Mutations in a nanobody designed against glyceraldehyde-3-phosphate dehydrogenase

The target was glyceraldehyde-3-phosphate dehydrogenase (phosphorylating) from Spiruromorpha, possibly a single domain of it: MSKPKVGINGFGRIGRLVLRAAVEKDTVDVVSVNDPFINMDYMVYMFKYDSTHGRFKGTVTAEGGKLVVSSTGKSTHKITVHNSKDPKEIPWGTDGAEYVVESTGVF

The starting binder was a nanobody (VHH): EVQLVESGGGLVQTGGSLRLSCTASGSISSFYPMGWYRQVPGTQYELVAGIISNGGTYYEDSVKGRFTISRDNAKNTLYLQMNSLKPEDTGMYYCAGEPRVTGRYSWGQGTQVTVSS

Structure prediction before any mutation:
Amino acid sequence: MSKPKVGINGFGRIGRLVLRAAVEKDTVDVVSVNDPFINMDYMVYMFKYDSTHGRFKGTVTAEGGKLVVSSTGKSTHKITVHNSKDPKEIPWGTDGAEYVVESTGVF
Amino acid sequence: EVQLVESGGGLVQTGGSLRLSCTASGSISSFYPMGWYRQVPGTQYELVAGIISNGGTYYEDSVKGRFTISRDNAKNTLYLQMNSLKPEDTGMYYCAGEPRVTGRYSWGQGTQVTVSS
């Protein structure tokens, strides 16, 4: 059985906590993320260096237009990044997401 | 609900400087991350500069070395010092941040920056 494929809408503090938990527990496969205001390079910077919840133990990079994240000893998540203000325009299904975690109050 | 209000925009010649201010109605110290964004009408918002919880700063490549983001928690104010301005810096500048309590991003109304050639 493959891990459920999820998308995350929002990359603020809550969205970063969701992504961190997902990759550390490694029980879901994060395939897509959207934040209309936080681009991929800033996502890498914030995920790596925002220490409010402790430093992330693993790697986070931007490669080939994707956010690539792995916790030490866990599988790699290759995450398509969207920067859309309208969640209805995000092609979650095309990215492979079966479920979407809503982690923002925008809309 | 915490409100953010930008000020300091205006018309300036190429090579000039402006300092933008963003004042929070509540405690700015509970906002991380915070940043400055800009938009030319009809385009997507562009992150210009950000500041995260440990004080680390991030800059878009086109503004590195020219712009400086800073924050004064005592004055409840986020700043953007903009030097060596270019016509391509023209746009509506917005302050935005995420309060730690709610997790919802808060936005200001924007302040116009116009750089003439």

The site included target helix residues R13, R16, D41, Y42, Y45, M46 and Y49, strand residue D35, and loop residues such as F37, I38, D50 and S51. Numbering ran sequentially along each chain, without an antibody scheme, and all mutations were in the binder. Every structure and binding effect described here was computed, not measured. Each candidate was made from the current lead, initially the starting binder, and compared with it.

Candidate 1 carried I52Q+P99L+R104N. In CDR2, I52 had packed against target Y45, Y49 and D50; in CDR3, P99 had grazed target R13 and R104 had no steady partner. The predicted interaction was weaker than the current lead's. No reliable pose emerged, though a polar glutamine may have suited the tyrosine rings less than isoleucine did.

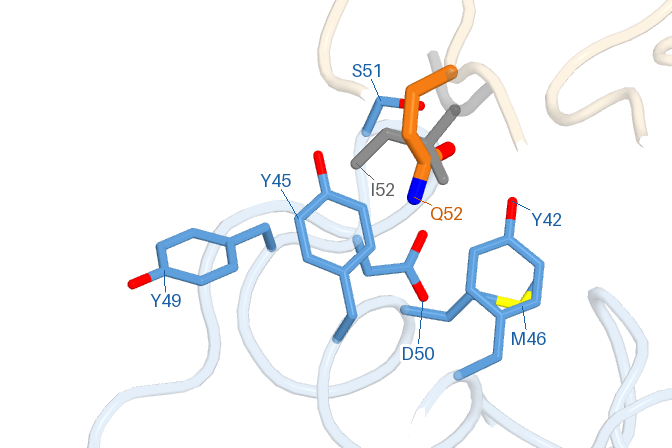
I52Q is shown near target Y45, Y49 and D50, with the old side chain gray, the new one orange and target residues blue. Throughout, dashed lines are the polar contacts of just the one model drawn; the discussion ignores those that don't recur across predictions.

Candidate 2 made S53N+G56I in CDR2, where S53 had hydrogen-bonded to target D50 and G56 had brushed target Y45. The pair yielded a binder predicted to be about equivalent to the current lead, and was not kept. N53 found no steady contact, while I56 packed on target Y45 and Y49 and bonded to Y45 through its backbone. Binder E98 gained a salt bridge to target R16, and binder Y37 lost its bond to the target F37 backbone. Gains and losses may have cancelled.

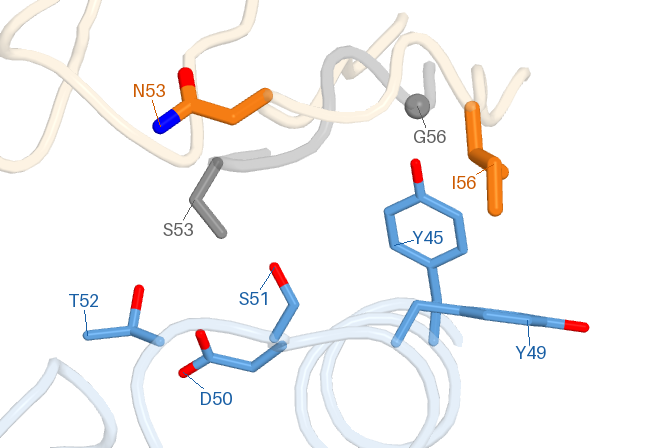
S53N+G56I is shown with target Y45, Y49 and D50.

Candidate 3 carried Y58R+R100Q. Y58, in CDR2, had rested against target D41, Y42 and Y45, and R100, in CDR3, had packed on and bonded to target R13 despite their like charges. Computed binding came out weaker, with no dependable pose. Any relief of repulsion was perhaps outweighed by lost packing.

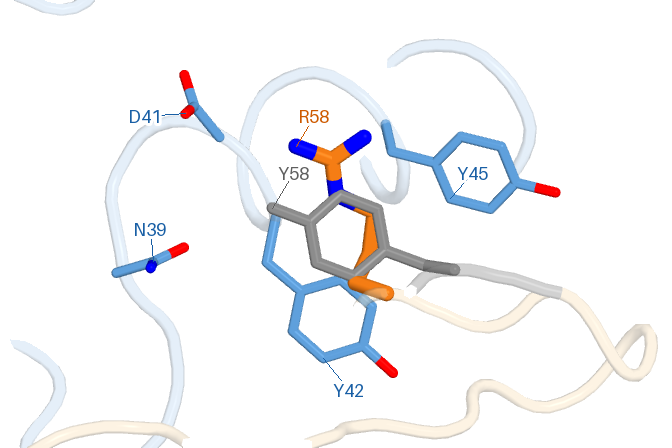
Y58R is shown with target D41, Y42 and Y45.

Candidate 4, G50N+S53Q, changed a CDR2 glycine in slight contact with target Y42 and the serine bonded to target D50. Predicted affinity weakened. The binder could not be placed with confidence, and crowding at either small residue was one possibility.

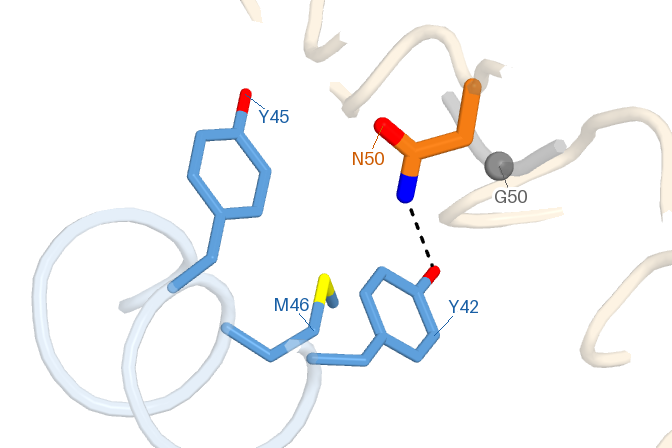
G50N is shown with target Y42, Y45 and M46.

Candidate 5, I51L+Y58R, altered a CDR2 isoleucine that scarcely reached target Y42 and the tyrosine on target D41, Y42 and Y45. Against the current lead, the modelled outcome was a loss. The pose was unresolved, but Y58R, shared with candidate 3, was the likelier cause.

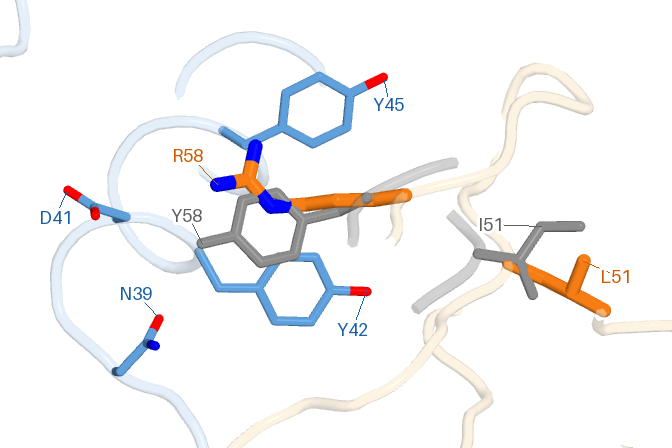
I51L+Y58R is shown with target D41, Y42 and Y45.

Candidate 6, S53H+Y58M, replaced the serine bonded to target D50 and the same tyrosine. It was a weaker predicted hit, without a settled pose. Methionine is hydrophobic but offers no flat ring to the target tyrosines, which may have mattered alongside the bulkier histidine.

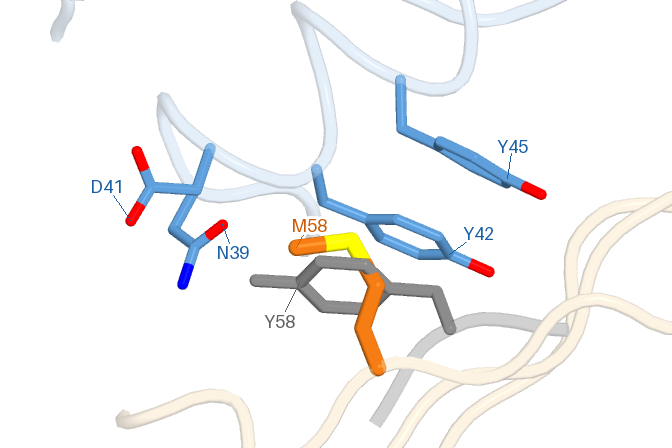
Y58M is shown with target D41, Y42 and Y45.

Candidate 7 carried only Y105R, at a CDR3 residue that had packed on target F37. Its predicted interaction was stronger, and it became the current lead. R105 formed a salt bridge with target D35 and packed on target I38. Arginine probably suited this spot because its aliphatic stem can lie on a hydrophobic residue while its tip reaches a carboxylate. Elsewhere, binder Y32 gained a hydrogen bond to target R13, binder Q44 gained one to the target N83 backbone, and binder S53 switched from target D50 to S51. Binder Y37 lost its bond to target F37, and binder R100 eased away from the like charge of target R13.

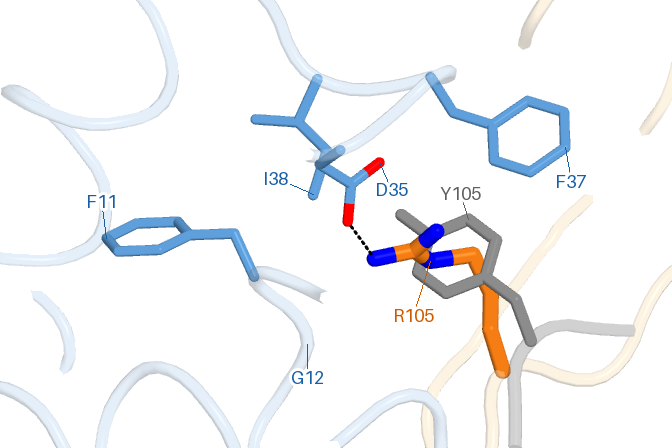
Y105R is shown with target D35, F37 and I38.

Candidate 8, R105E, reversed the charge facing target D35 and I38. It yielded a far looser predicted binder, with no credible pose. Glutamate would be expected to repel D35, so the positive, neutral and negative residues tried here ranked as electrostatics would suggest.

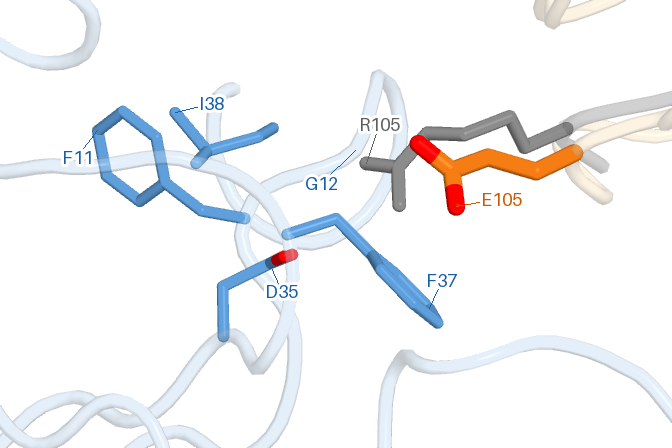
R105E is shown with target D35, F37 and I38.

Candidate 9 carried I52L+Y58W. I52 had lain against target Y45 and Y49, and Y58 against target D41, Y42 and Y45. Modelled binding came out weaker. L52 no longer packed on target Y49, W58 gave up target D41, and binder Y32 and E98 lost their backbone bonds to target R13. The larger indole may have shifted the binder, although the two mutations were not separated.

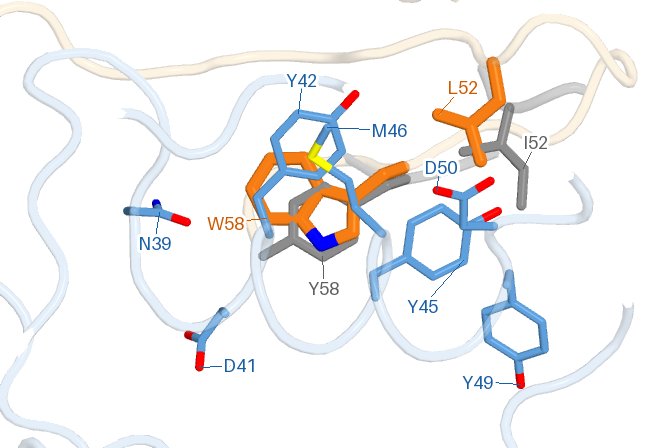
I52L+Y58W is shown with target D41, Y42, Y45 and Y49.

Candidate 10 made G50F+E98N. G50 had grazed target Y42, while E98, in CDR3, had packed on target G12, hydrogen-bonded with R13 and formed a salt bridge with R16. Predicted affinity fell sharply, and no trustworthy pose remained. Asparagine could not supply the salt bridge, and phenylalanine may have lacked room.

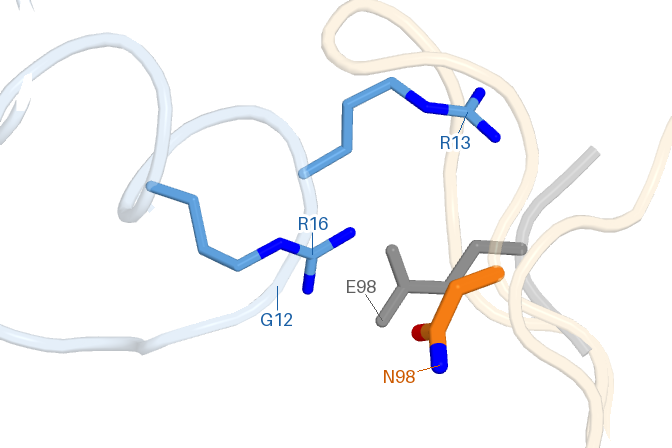
E98N, laid onto the earlier design's pose, is shown with target G12, R13 and R16.

Candidate 11 carried Y32E+S53Y+Y58M. The backbone of Y32, in CDR1, had bonded to target R13, S53 had bonded to target S51, and Y58 had packed on target D41, Y42 and Y45. The computed outcome was a loss. Without a firm pose, the contacts could not apportion it among the mutations.

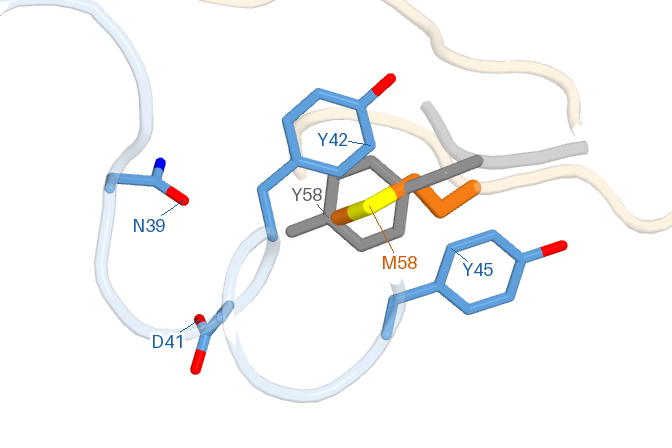
Y58M is shown with target D41, Y42 and Y45.

Candidate 12 combined P33W+S53P+E98Y. P33, in CDR1, had lightly touched target R16, Y42 and M46, S53 had bonded to target S51, and E98 had engaged target G12, R13 and R16. This was a much weaker predicted hit, with no reliable placement. Lost charge, added bulk and a constrained CDR2 backbone could each have contributed.

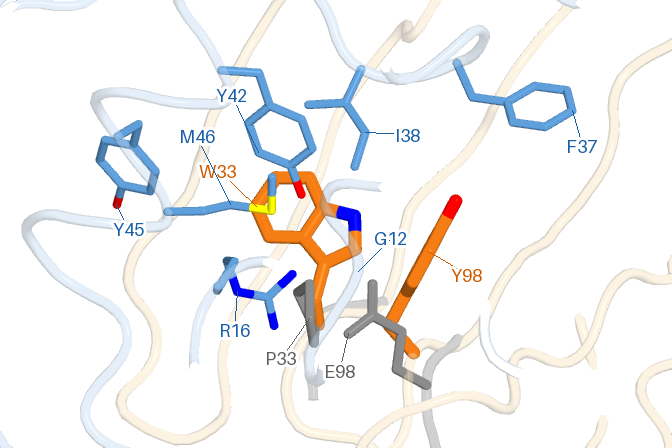
P33W+E98Y, laid onto the earlier design's pose, is shown with target G12, R16, Y42 and M46.

Candidate 13 applied Y58R alone to the tyrosine on target D41, Y42 and Y45. The predicted interaction was weaker than the current lead's, and the pose uncertain. This mutation was therefore unfavorable by itself, despite the nearby aspartate. Together with the tryptophan result, it suggested that the patch preferred a ring of tyrosine's size and shape.

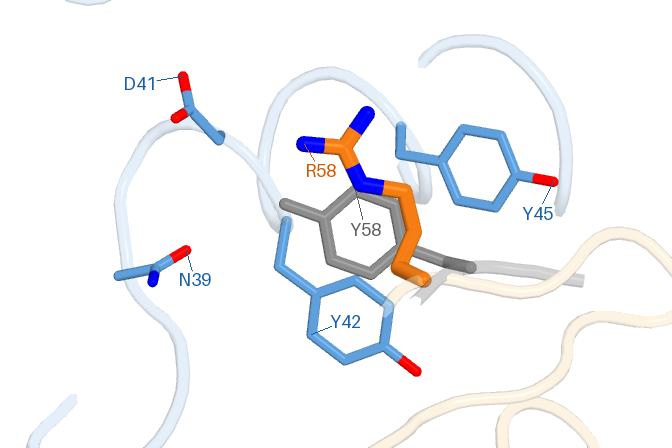
Y58R is shown with target D41, Y42 and Y45.

Candidate 14 carried G50L+T57P+R100Y. G50 had brushed target Y42, the backbone of T57 in CDR2 had bonded to target Y45, and R100 had only skimmed target R13 and T52. The result was a far looser modelled binder that could not be reliably positioned. A side chain at position 50 had again accompanied a decline, hinting at limited space.

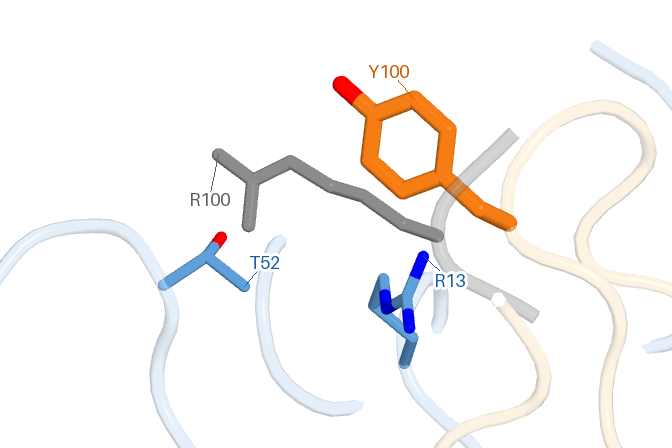
R100Y is shown with target R13 and T52.

Candidate 15 made G56S+E98Q+R104K. G56 had grazed target Y45, E98 had engaged target G12, R13 and R16, and R104 had packed on target G105. Predicted binding came out much weaker, with no dependable pose. Glutamine keeps glutamate's shape without its charge, pointing to the salt bridge, though the other mutations could have contributed.

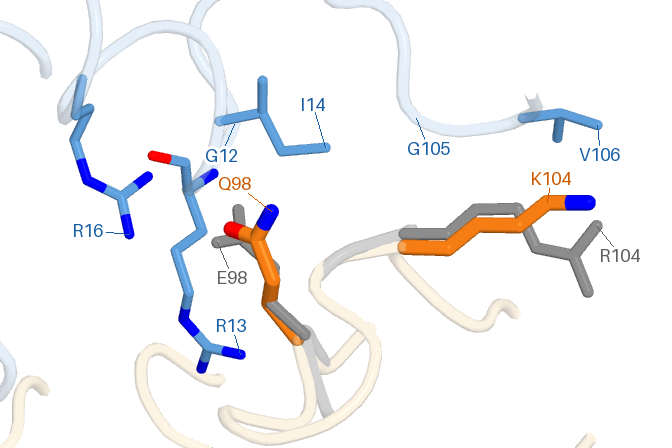
E98Q+R104K, laid onto the earlier design's pose, is shown with target R13, R16 and G105.

Candidate 16, I52P+Y58L+R100K, changed both CDR2 residues packed on the target's tyrosine-rich helix and the arginine skimming target R13 and T52. Computed affinity weakened greatly. No convincing pose was found, perhaps because proline and leucine covered those tyrosines poorly.

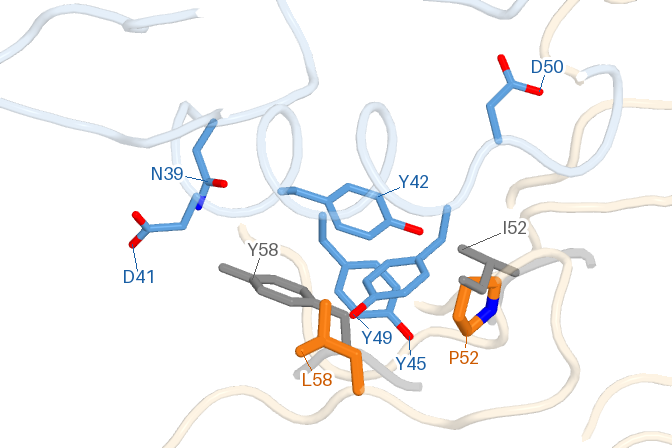
I52P+Y58L is shown with target Y42, Y45 and Y49.

Candidate 17 carried G56I+T57P. G56 had made slight contact with target Y45, and T57 had bonded to it through the backbone. The predicted outcome was a gain, and this became the current lead. P57 only grazed target Y45, but the backbones of binder I56 and I52 now bonded to it, and I56 packed on target Y49. Binder Y37 regained its bond to the target F37 backbone. Isoleucine probably added useful hydrophobic surface while proline stiffened the loop, although neither was tested alone.

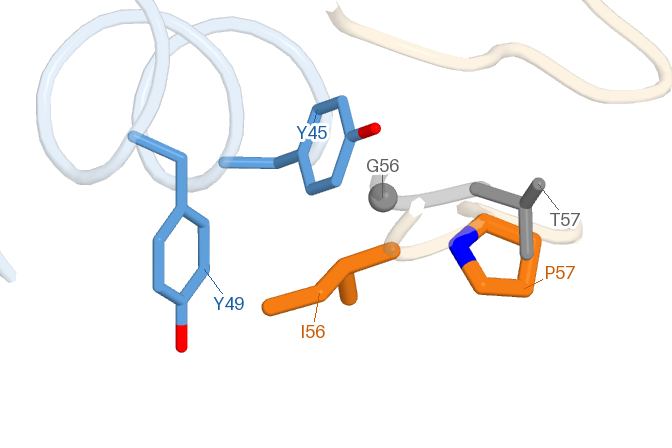
G56I+T57P is shown with target Y45 and Y49.

Candidate 18 carried Y32S+I52L+S106Y. The Y32 backbone had bonded to target R13, I52 had bonded to target Y45 and packed on Y45 and Y49, and S106, in CDR3, had no steady partner. It was a stronger predicted hit and became the current lead. The S32 backbone bonded to target R16, L52 kept the old contacts and added target D50, and Y106 still had no steady contact. Binder P33 packed on target Y42, binder R100 packed on target R13, and binder N54 bonded to the target Y49 backbone, while binder E98 lost its own backbone's bond to target R13. Since I52L had also appeared in candidate 9, its effect may have depended on its neighbors, and no single mutation could be credited.

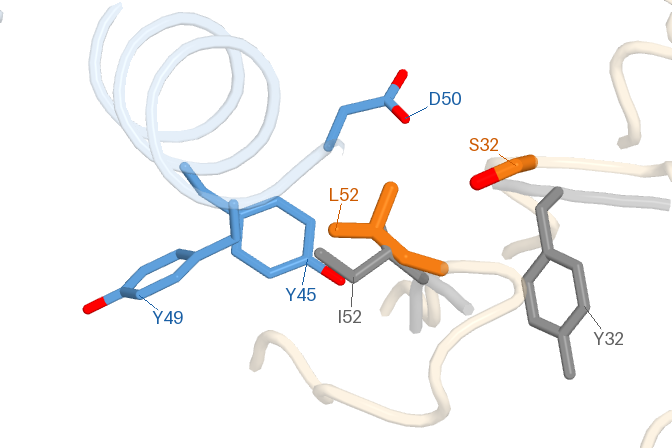
Y32S+I52L is shown with target Y45, Y49 and D50.

Candidate 18 was the best design overall, carrying Y32S+I52L+G56I+T57P+Y105R+S106Y. It was predicted to bind far better than the starting binder, with a moderately confident interface.

Its sequence was: EVQLVESGGGLVQTGGSLRLSCTASGSISSFSPMGWYRQVPGTQYELVAGILSNGIPYYEDSVKGRFTISRDNAKNTLYLQMNSLKPEDTGMYYCAGEPRVTGRRYWGQGTQVTVSS

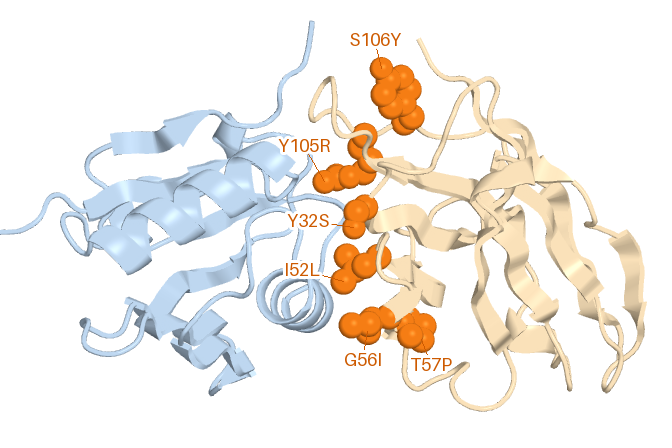
The final complex is shown with the target pale blue, the binder pale orange and side chains that differ from the start as orange spheres.

The predictions favored complementary charges on the binder: arginine at 105 against target D35 and I38, the best-isolated gain, and glutamate at 98 against target R13 and R16. Along the target helix bearing Y42, Y45 and Y49, they favored tyrosine at binder position 58 and branched hydrophobic residues at 52 and 56, the latter together with proline at 57. Binder framework residues Y37, Y45 and W107 supplied aromatic packing around target F37, though they were never varied. The predictions argued most directly against glutamate at binder position 105 and arginine at 58. On evidence from combined mutations, they also discouraged other replacements of binder Y58, neutralizing E98, enlarging G50, bulky residues at 53, and glutamine or proline at 52.